User: What is the target, and where does the binder sit on it? The starting design is a 73-residue minibinder.

Target: MKKLIILLSIFTTFSCLKAQNNNEDDKKITTTTYYIVRHAEKDNKPANNPKLLPEGKLRALNYAKYFKNIELDAIYSTDFTRTKNTALPTAKSKNLKTIIYNAFEIDYNKFKDETKGKTIFIVGHSNTISDFANNIIGTKEYNEIDETVYNNMYIVSITDKKINHQLKTID

Starting binder: SLELIYEYFLRYLRRQQARLERAGEAEGPEGRFVRWAIRHFERRFRRFRAGELSEAEKAHDRDTISKVLRIDH

The two are predicted to dock like this:
């Protein structure tokens, strides 16, 4: 009886949830939102994998504050100390594990499919985050940011086929 | 030419790998990234020499190489 319900629950739970939750029937009208930032202020040493400066640690904490009232489904970071530590306060605040990605290997079509309907925070680099945003949008909307800029956030949302995007300054 | 860019980039990556090995960082984040980059671009260069890359793929590789060389900035 429980195993039959579980097997039928795979197919009929989806149907039952749709019947009991009419908002589930409108999942074609969902919003996917991406928040994309560069890692926070870094030390100049060591050159290969520097840590955050105190200012950068403060910025990372300010991102956790920014997301306080924004639900996140996942957090992505490249595999560097500065990017992981930029994500860490938000990851801890949300009880989420940071997912590691390679900015030069990601399949954006697959990524968009896997994240559909979700709200995602992404940490990368000054010369990768504009391309990330452009690939989510599907057209080149943004140029590479200056290496002195740490306070820009790309916000890209997709509702049905409609794409909205902006570049904000986050203090 | 793009052929020379692949050759110089792979040589650069192997120098980085050797440096990271001497520093005891081969299994750290940069070591893992450099290993991936060597494997990836060795495959891309073989395809390039075989005439198997599209113009879009070649342009993408040129752009990626440029960005990897600057990622620590």
């Amino acid at each position: 009886m429980k195993k039959l319900i579980i097997l039928l629950s795979i197919f009929t739970t989806f149907s039952c949830l749709k019947a009991q939750n009419n908002n589930e029937d409108d999942k074609k009208i969902t919003t996917t939102t991406y928040y994309i930032v560069r890692h926070a202020e870094k030390d100049n040493k060591p050159a290969n994998n520097p840590k955050l400066l105190p200012e950068g640690k403060l910025r990372a904490l300010n991102y956790a504050k920014y997301f306080k009232n924004i639900e996140l489904d996942a957090i992505y970071s490249t595999d560097f100390t500065r990017t992981k530590n930029t994500a860490l306060p938000t990851a801890k605040s949300k009880n989420l594990k940071t997912i590691i990605y390679n900015a030069f290997e990601i399949d954006y079509n697959k990524f968009k499919d896997e994240t559909k309907g979700k709200t995602i925070f992404i940490v990368g680099h000054s010369n990768t985050i504009s391309d990330f945003a452009n690939n989510i949008i599907g057209t080149k909307e943004y140029n590479e940011i200056d290496e002195t800029v740490y306070n820009n956030m790309y916000i890209v949302s997709i509702t049905d086929k409609k794409i909205n995007h902006q570049l904000k300054t986050i203090d | 030419s793009l052929e020379l860019i692949y050759e110089y980039f792979l040589r650069y990556l192997r120098r980085q790998q050797a440096r990271l090995e001497r520093a005891g960082e081969a299994e750290g984040p940069e070591g893992r990234f450099v290993r991936w980059a060597i494997r990836h671009f060795e495959r891309r260069f073989r395809r390039f020499r075989a005439g198997e890359l599209s113009e879009a793929e070649k342009a993408h590789d040129r752009d990626t190489i440029s960005k990897v060389l600057r990622i620590d900035h």

Advisor: The target is the broad specificity phosphatase PhoE from Lacinutrix. Its site consists mostly of loops and mixes aromatic, polar and charged side chains. All structures and effects described here are computed predictions, untested by experiment.

The binder's second and third helices gather Phe33, Trp36, Thr64, Lys67 and Val68 around the target's Phe104. Binder residues Arg32, Lys67, Arg70 and Asp72 form salt bridges with the target's Asp79, Asp131, Glu144 and Arg82, respectively.

User: The Ile71 to Ser variant and the starting design bind about equally. True or false?

Advisor: True, as predicted. Ile71, in the binder's tail, rests against target His125, while the small, polar serine only grazes target Asn127. Binder Asp72 loses its salt bridge, but Glu25 and Pro29 gain contacts with the target's Asn48 and Asn49, which may compensate. The starting design remains the parent sequence, the one on which mutations are made.

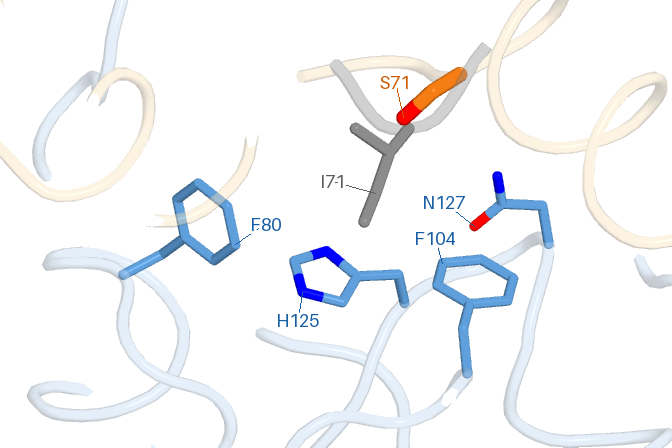
Ile71 to Ser, with the old side chain gray, the new one orange, and target Phe80, Phe104, His125 and Asn127 blue. The close-ups each come from a single predicted structure, whose polar contacts are dashed; the text counts only contacts that most of the models share.

User: Tell me what Glu30 to Thr does to affinity.

Advisor: It raises predicted affinity. Glu30, on the second helix, lies against target Asn48, whereas threonine hydrogen-bonds to that residue's backbone. Binder Pro29 also gains contact with target Asn49, so a shorter, uncharged side chain may fit this loop more closely. Thr30 joins the parent sequence.

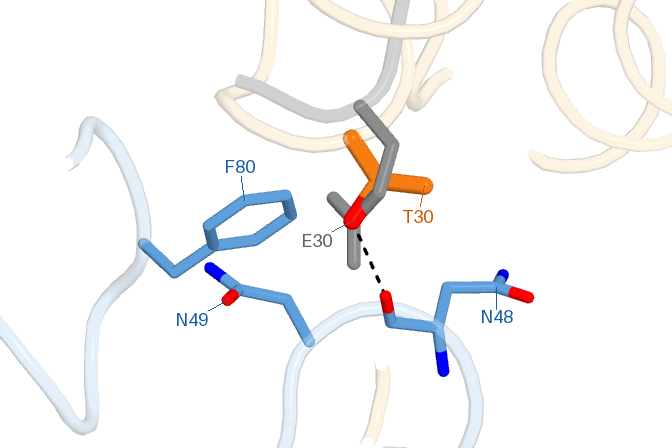
Glu30 to Thr beside target Asn48, Asn49 and Phe80.

User: Is Arg32 to Tyr deleterious to binding?

Advisor: Yes, it is predicted to be severely so. Arg32, on the second helix, pairs with target Asp79 despite the positive target Lys84 nearby. Tyrosine cannot make that salt bridge, which is a plausible cause, but the variant has no reliable pose to inspect.

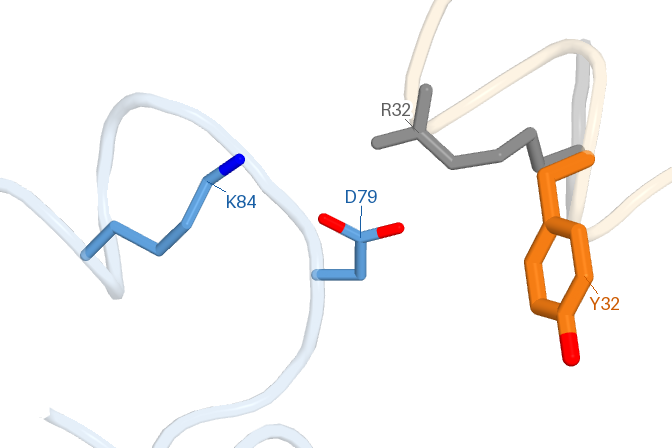
Arg32 to Tyr, laid onto the parent's pose, with target Asp79 and Lys84.

User: State how Leu20 to Val alters the interaction.

Advisor: The modelled interaction is greatly diminished. Leu20 reaches from the first helix to target Asn48, which the shorter valine hardly meets. Binder Pro29 loses target Asn49, and binder Asp72 loses its salt bridge to target Arg82, although His73's backbone gains a hydrogen bond there. Leucine's length may help seat the binder.

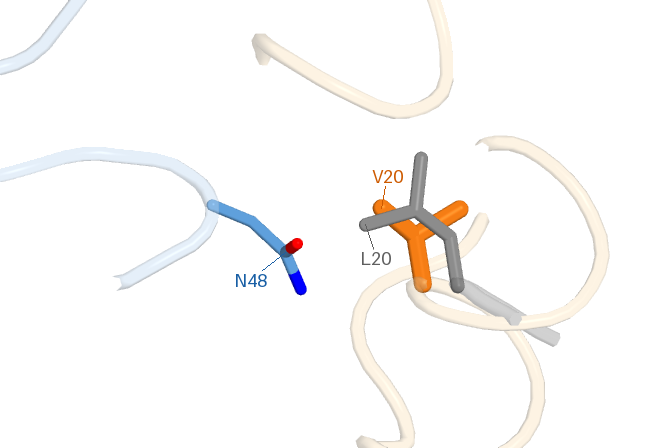
Leu20 to Val beside target Asn48.

User: The His73 to Gln variant and the parent sequence bind about equally. True or false?

Advisor: False; the variant is predicted to bind better. His73, the binder's last residue, hydrogen-bonds through its backbone to target Arg38 and Ser126. Glutamine instead lies against target Glu147. That exchange does not clearly explain the gain. Gln73 is carried forward.

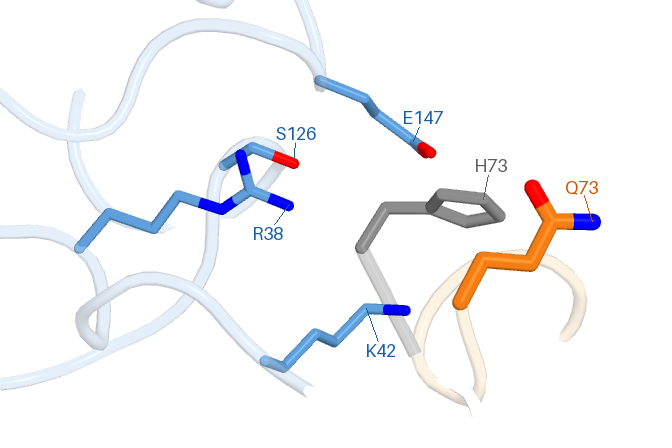
His73 to Gln with target Arg38, Lys42, Ser126 and Glu147.

User: What does Arg32 to His do to affinity?

Advisor: It lowers predicted affinity sharply. The salt bridge to target Asp79 disappears, histidine finds no lasting partner, and binder Pro29 parts from target Asn49. Being shorter and mostly uncharged, histidine probably cannot stand in for arginine.

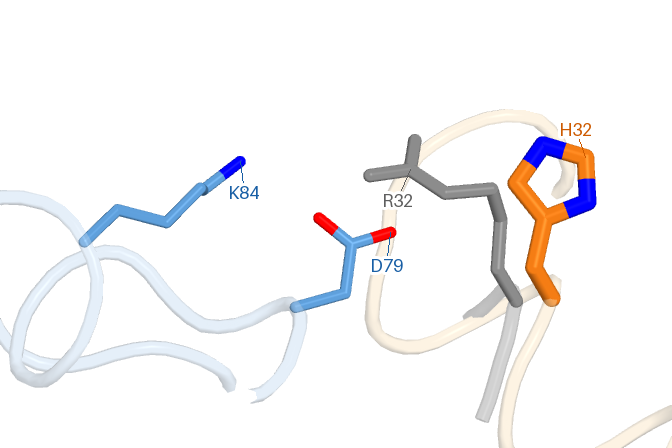
Arg32 to His with target Asp79 and Lys84.

User: Does Arg70 to Leu harm binding?

Advisor: Yes, the predicted harm is large. Arg70, at the end of the third helix, pairs with target Glu144. With leucine, the binder takes a different pose, in which this residue sits against target Phe80, Phe104 and His125 and its backbone bonds to target Arg82. The new packing apparently cannot make up for the lost charge pair and original placement.

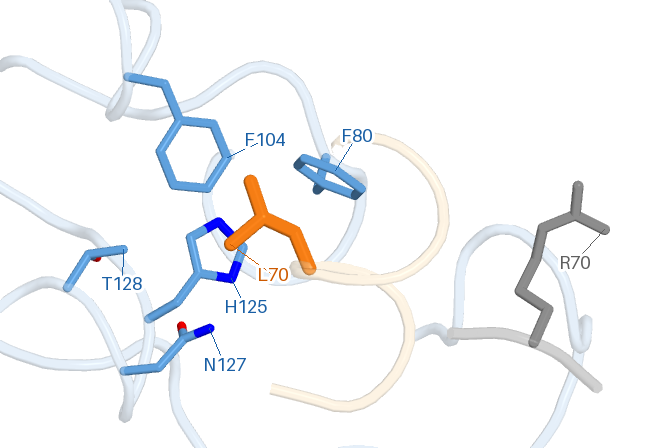
Arg70 to Leu, with the old binder laid onto the new pose, near target Phe80, Phe104, His125, Asn127 and Thr128.

User: How do Thr30 to Met, His60 to Lys and Asp72 to Asn together alter the interaction?

Advisor: The computed interaction is enhanced. Met30 trades threonine's hydrogen bond for packing against target Asn48 and Phe80, a ring that suits its flexible, nonpolar side chain. Position 60 has no persistent target contact before or after.

In the tail, Asp72 only brushes target Arg82 in this parent. Asn72 hydrogen-bonds to that arginine, to the backbones of target Ala47 and Asn48, and through its own backbone to target Lys42. Its amide can donate hydrogen bonds, as a carboxylate cannot. All three mutations enter the parent sequence, and none can be credited alone.

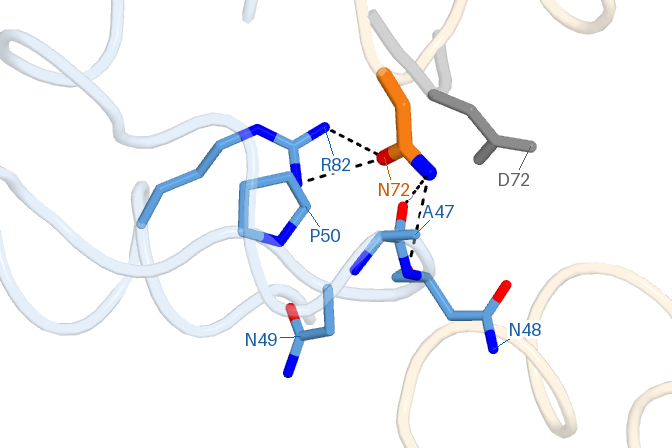
Asp72 to Asn with target Ala47, Asn48, Asn49, Pro50 and Arg82.

User: The Asp63 to Glu variant binds about as well as this parent sequence. True or false?

Advisor: True, according to the prediction. Either acid on the third helix puts a negative charge near target Asp131, so any repulsion presumably persists. Binder Asn72 loses its bond to the backbone of target Asn48 at no evident cost. Asp63 stays.

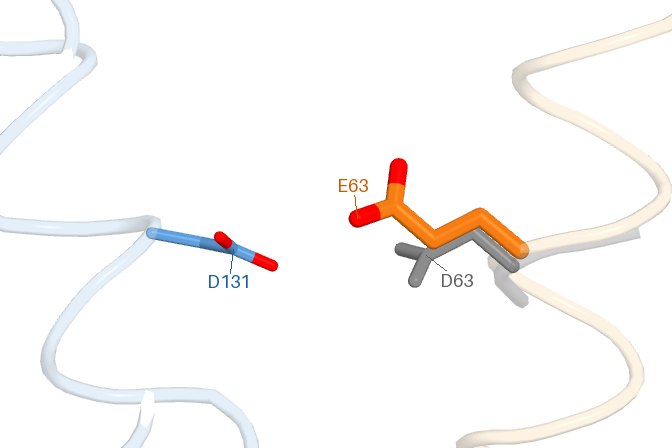
Asp63 to Glu near target Asp131.

User: Tell me what Asp63 to Pro does to affinity.

Advisor: It leaves predicted affinity about unchanged. Proline removes the like charge near target Asp131 and makes no stable contact. Binder Ile71 gains a backbone hydrogen bond to target His125, while Asn72 again loses its bond to target Asn48. The charge at position 63 seems to matter little, and the parent sequence stands.

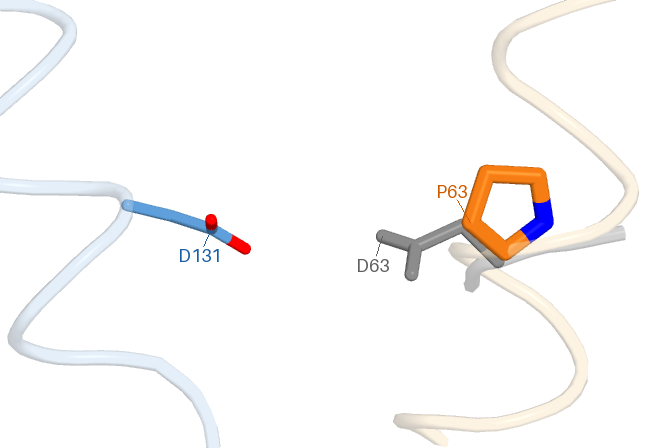
Asp63 to Pro near target Asp131.

User: Is Pro29 to Ile deleterious?

Advisor: Yes, predicted binding is far worse. Pro29, at the start of the second helix, nestles against target Asn49 and Phe80. The isoleucine variant cannot be placed with confidence. Proline's compact ring may both fit this spot and shape the start of the helix.

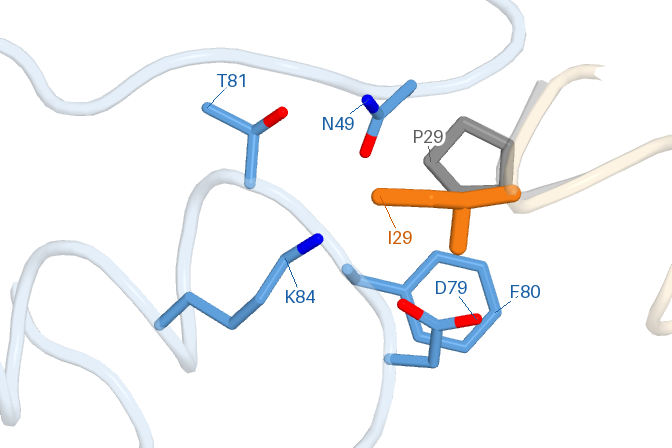
Pro29 to Ile, laid onto the parent's pose, with target Asn49, Asp79, Phe80, Thr81 and Lys84.

User: State how Gln73 to Arg alters the interaction.

Advisor: The modelled strength is essentially unaltered. Gln73 now only skims target Arg38, Lys42 and Glu147. Arginine packs against Glu147 and forms a salt bridge with it, while binder Asn72 loses its bond to target Asn48. A charge pair at a chain end may be worth little. Gln73 stays.

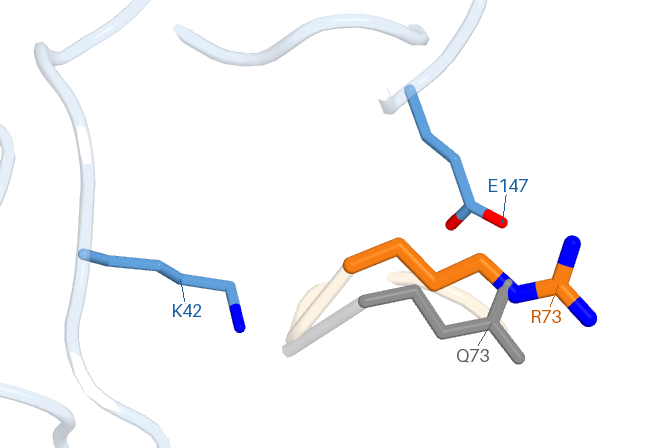
Gln73 to Arg with target Lys42 and Glu147.

User: The Arg32 to Thr variant and the parent sequence bind about equally. True or false?

Advisor: False; the variant is expected to bind worse. Threonine gives up the bridge to target Asp79 and holds no other contact. The loss is milder than with tyrosine or histidine in earlier parents, but all three suggest a need for a long, positive side chain.

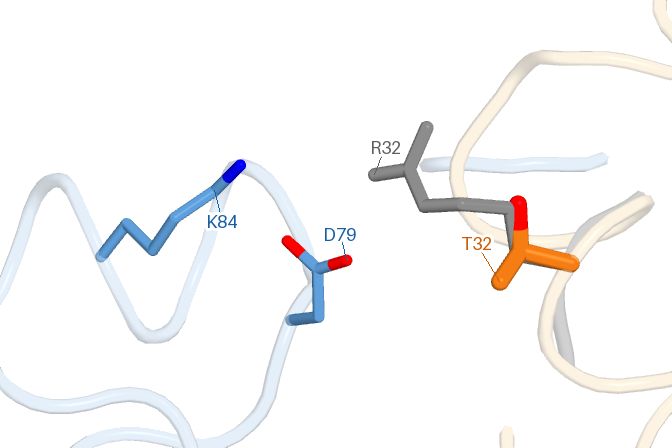
Arg32 to Thr with target Asp79 and Lys84.

User: What does Thr64 to Val do to affinity?

Advisor: Computed affinity stays about the same. Both residues pack from the third helix against target Phe104, and their similar shapes suggest that the hydroxyl is dispensable. Binder Asn72 loses its bond to target Asn48 here too. The parent sequence keeps Thr64.

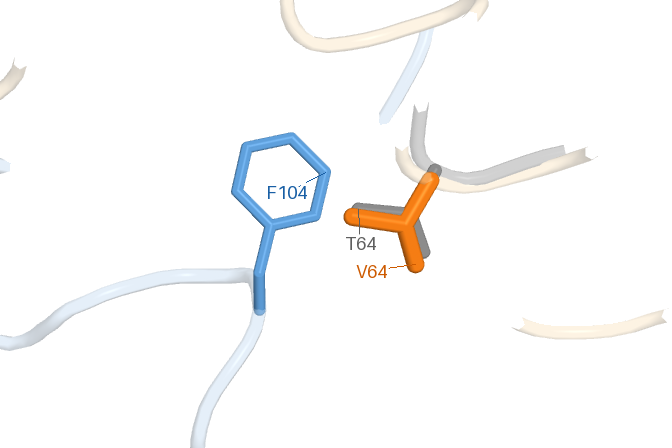
Thr64 to Val beside target Phe104.

User: Is Arg19 to Thr deleterious to binding?

Advisor: No, it is predicted to be neutral. Arg19, on the first helix, hydrogen-bonds to target Asn48, while threonine makes no regular contact. Several other binder residues meet that asparagine, which may make this bond expendable. The mutation is not carried forward.

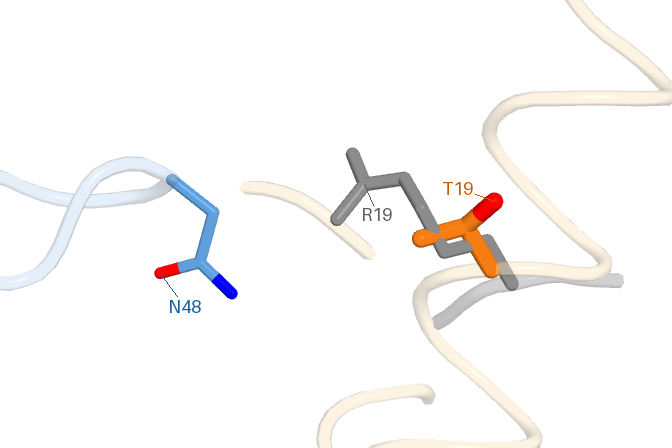
Arg19 to Thr near target Asn48.

User: How does Phe33 to Met alter the interaction?

Advisor: The predicted interaction is diminished. Phe33, on the second helix, touches both Phe80 and Phe104 of the target, but methionine keeps only Phe80. Binder Asn72 also loses its backbone bond to target Lys42. A broad aromatic ring seems better able to span the two phenylalanines.

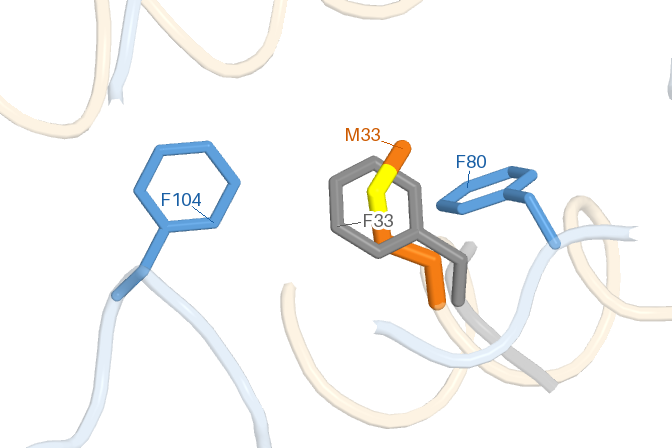
Phe33 to Met with target Phe80 and Phe104.

User: The Pro29 to Leu variant binds about as well as the parent sequence. True or false?

Advisor: False; its predicted binding is much worse. As with isoleucine, no dependable pose emerges to show what replaces proline's contacts with target Asn49 and Phe80. Both results suggest that a larger hydrophobic side chain cannot supply proline's shape or backbone constraint.

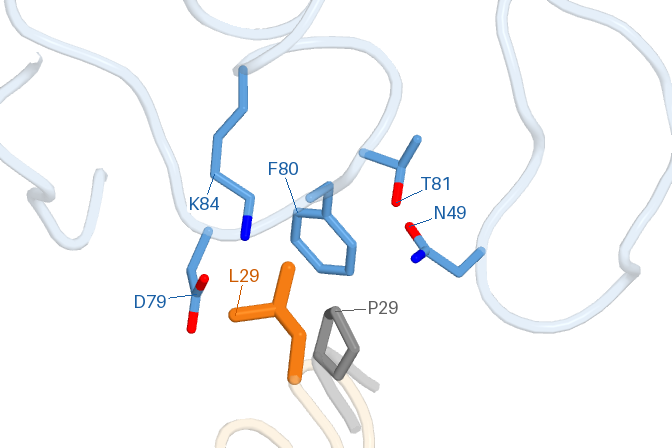
Pro29 to Leu, laid onto the parent's pose, with target Asn49, Asp79, Phe80, Thr81 and Lys84.

User: Tell me what Ile71 to Val does to affinity.

Advisor: It lowers predicted affinity. In this parent, Ile71 lies against target Phe80, Phe104 and His125, and its backbone bonds to target Arg82. Valine, one carbon smaller, sustains none of this. Binder Asn72 loses its bonds to target Lys42 and Ala47, and binder Lys67 its packing against target Asn127, though Gln73's backbone gains bonds to target Arg38 and His39.

Serine is tolerated here in the starting design, where isoleucine touches only target His125. The position may matter more once the tail is closely engaged.

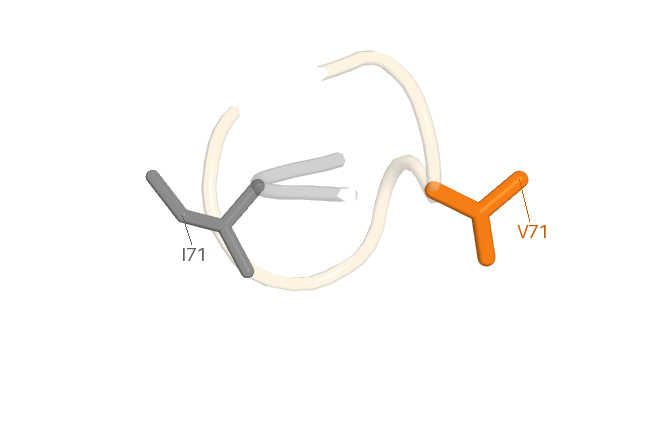
Ile71 to Val, with the old binder laid onto the new pose and no target residue close enough to be drawn.

User: Which design is best overall?

Advisor: The one carrying Glu30 to Met, His60 to Lys, Asp72 to Asn and His73 to Gln. It is predicted to bind far better than the starting design, with a confidently modelled interface.

Final binder: SLELIYEYFLRYLRRQQARLERAGEAEGPMGRFVRWAIRHFERRFRRFRAGELSEAEKAKDRDTISKVLRINQ

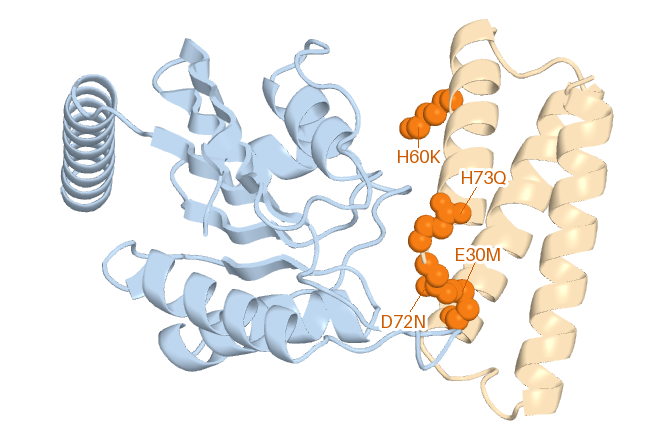
The whole final complex, with the target pale blue, the binder pale orange, and side chains that differ from the start as orange spheres.

User: What does this target want from a binder?

Advisor: The predictions favor a nonpolar core against target Phe80 and Phe104, with an aromatic ring at binder position 33, proline at 29 and, once the tail is engaged, isoleucine at 71. Binder Trp36, Lys67 and Val68 also line this patch, though no variant tests them.

Around the core, they favor arginines at 32 and 70, facing target Asp79 and Glu144, and leucine at 20, reaching target Asn48. At position 30, threonine is preferred to glutamate, while methionine is supported only together with Lys60 and the hydrogen-bonding Asn72. Glutamine and arginine serve about equally at 73, and positions 19, 63 and 64 tolerate the mutations tried.

The predictions argue against removing either of those two arginines, replacing Pro29 with a bulkier hydrophobic residue, or trimming the side chains at 20, 33 and 71 in the final design. An added contact alone does not ensure better predicted binding, especially when the pose shifts.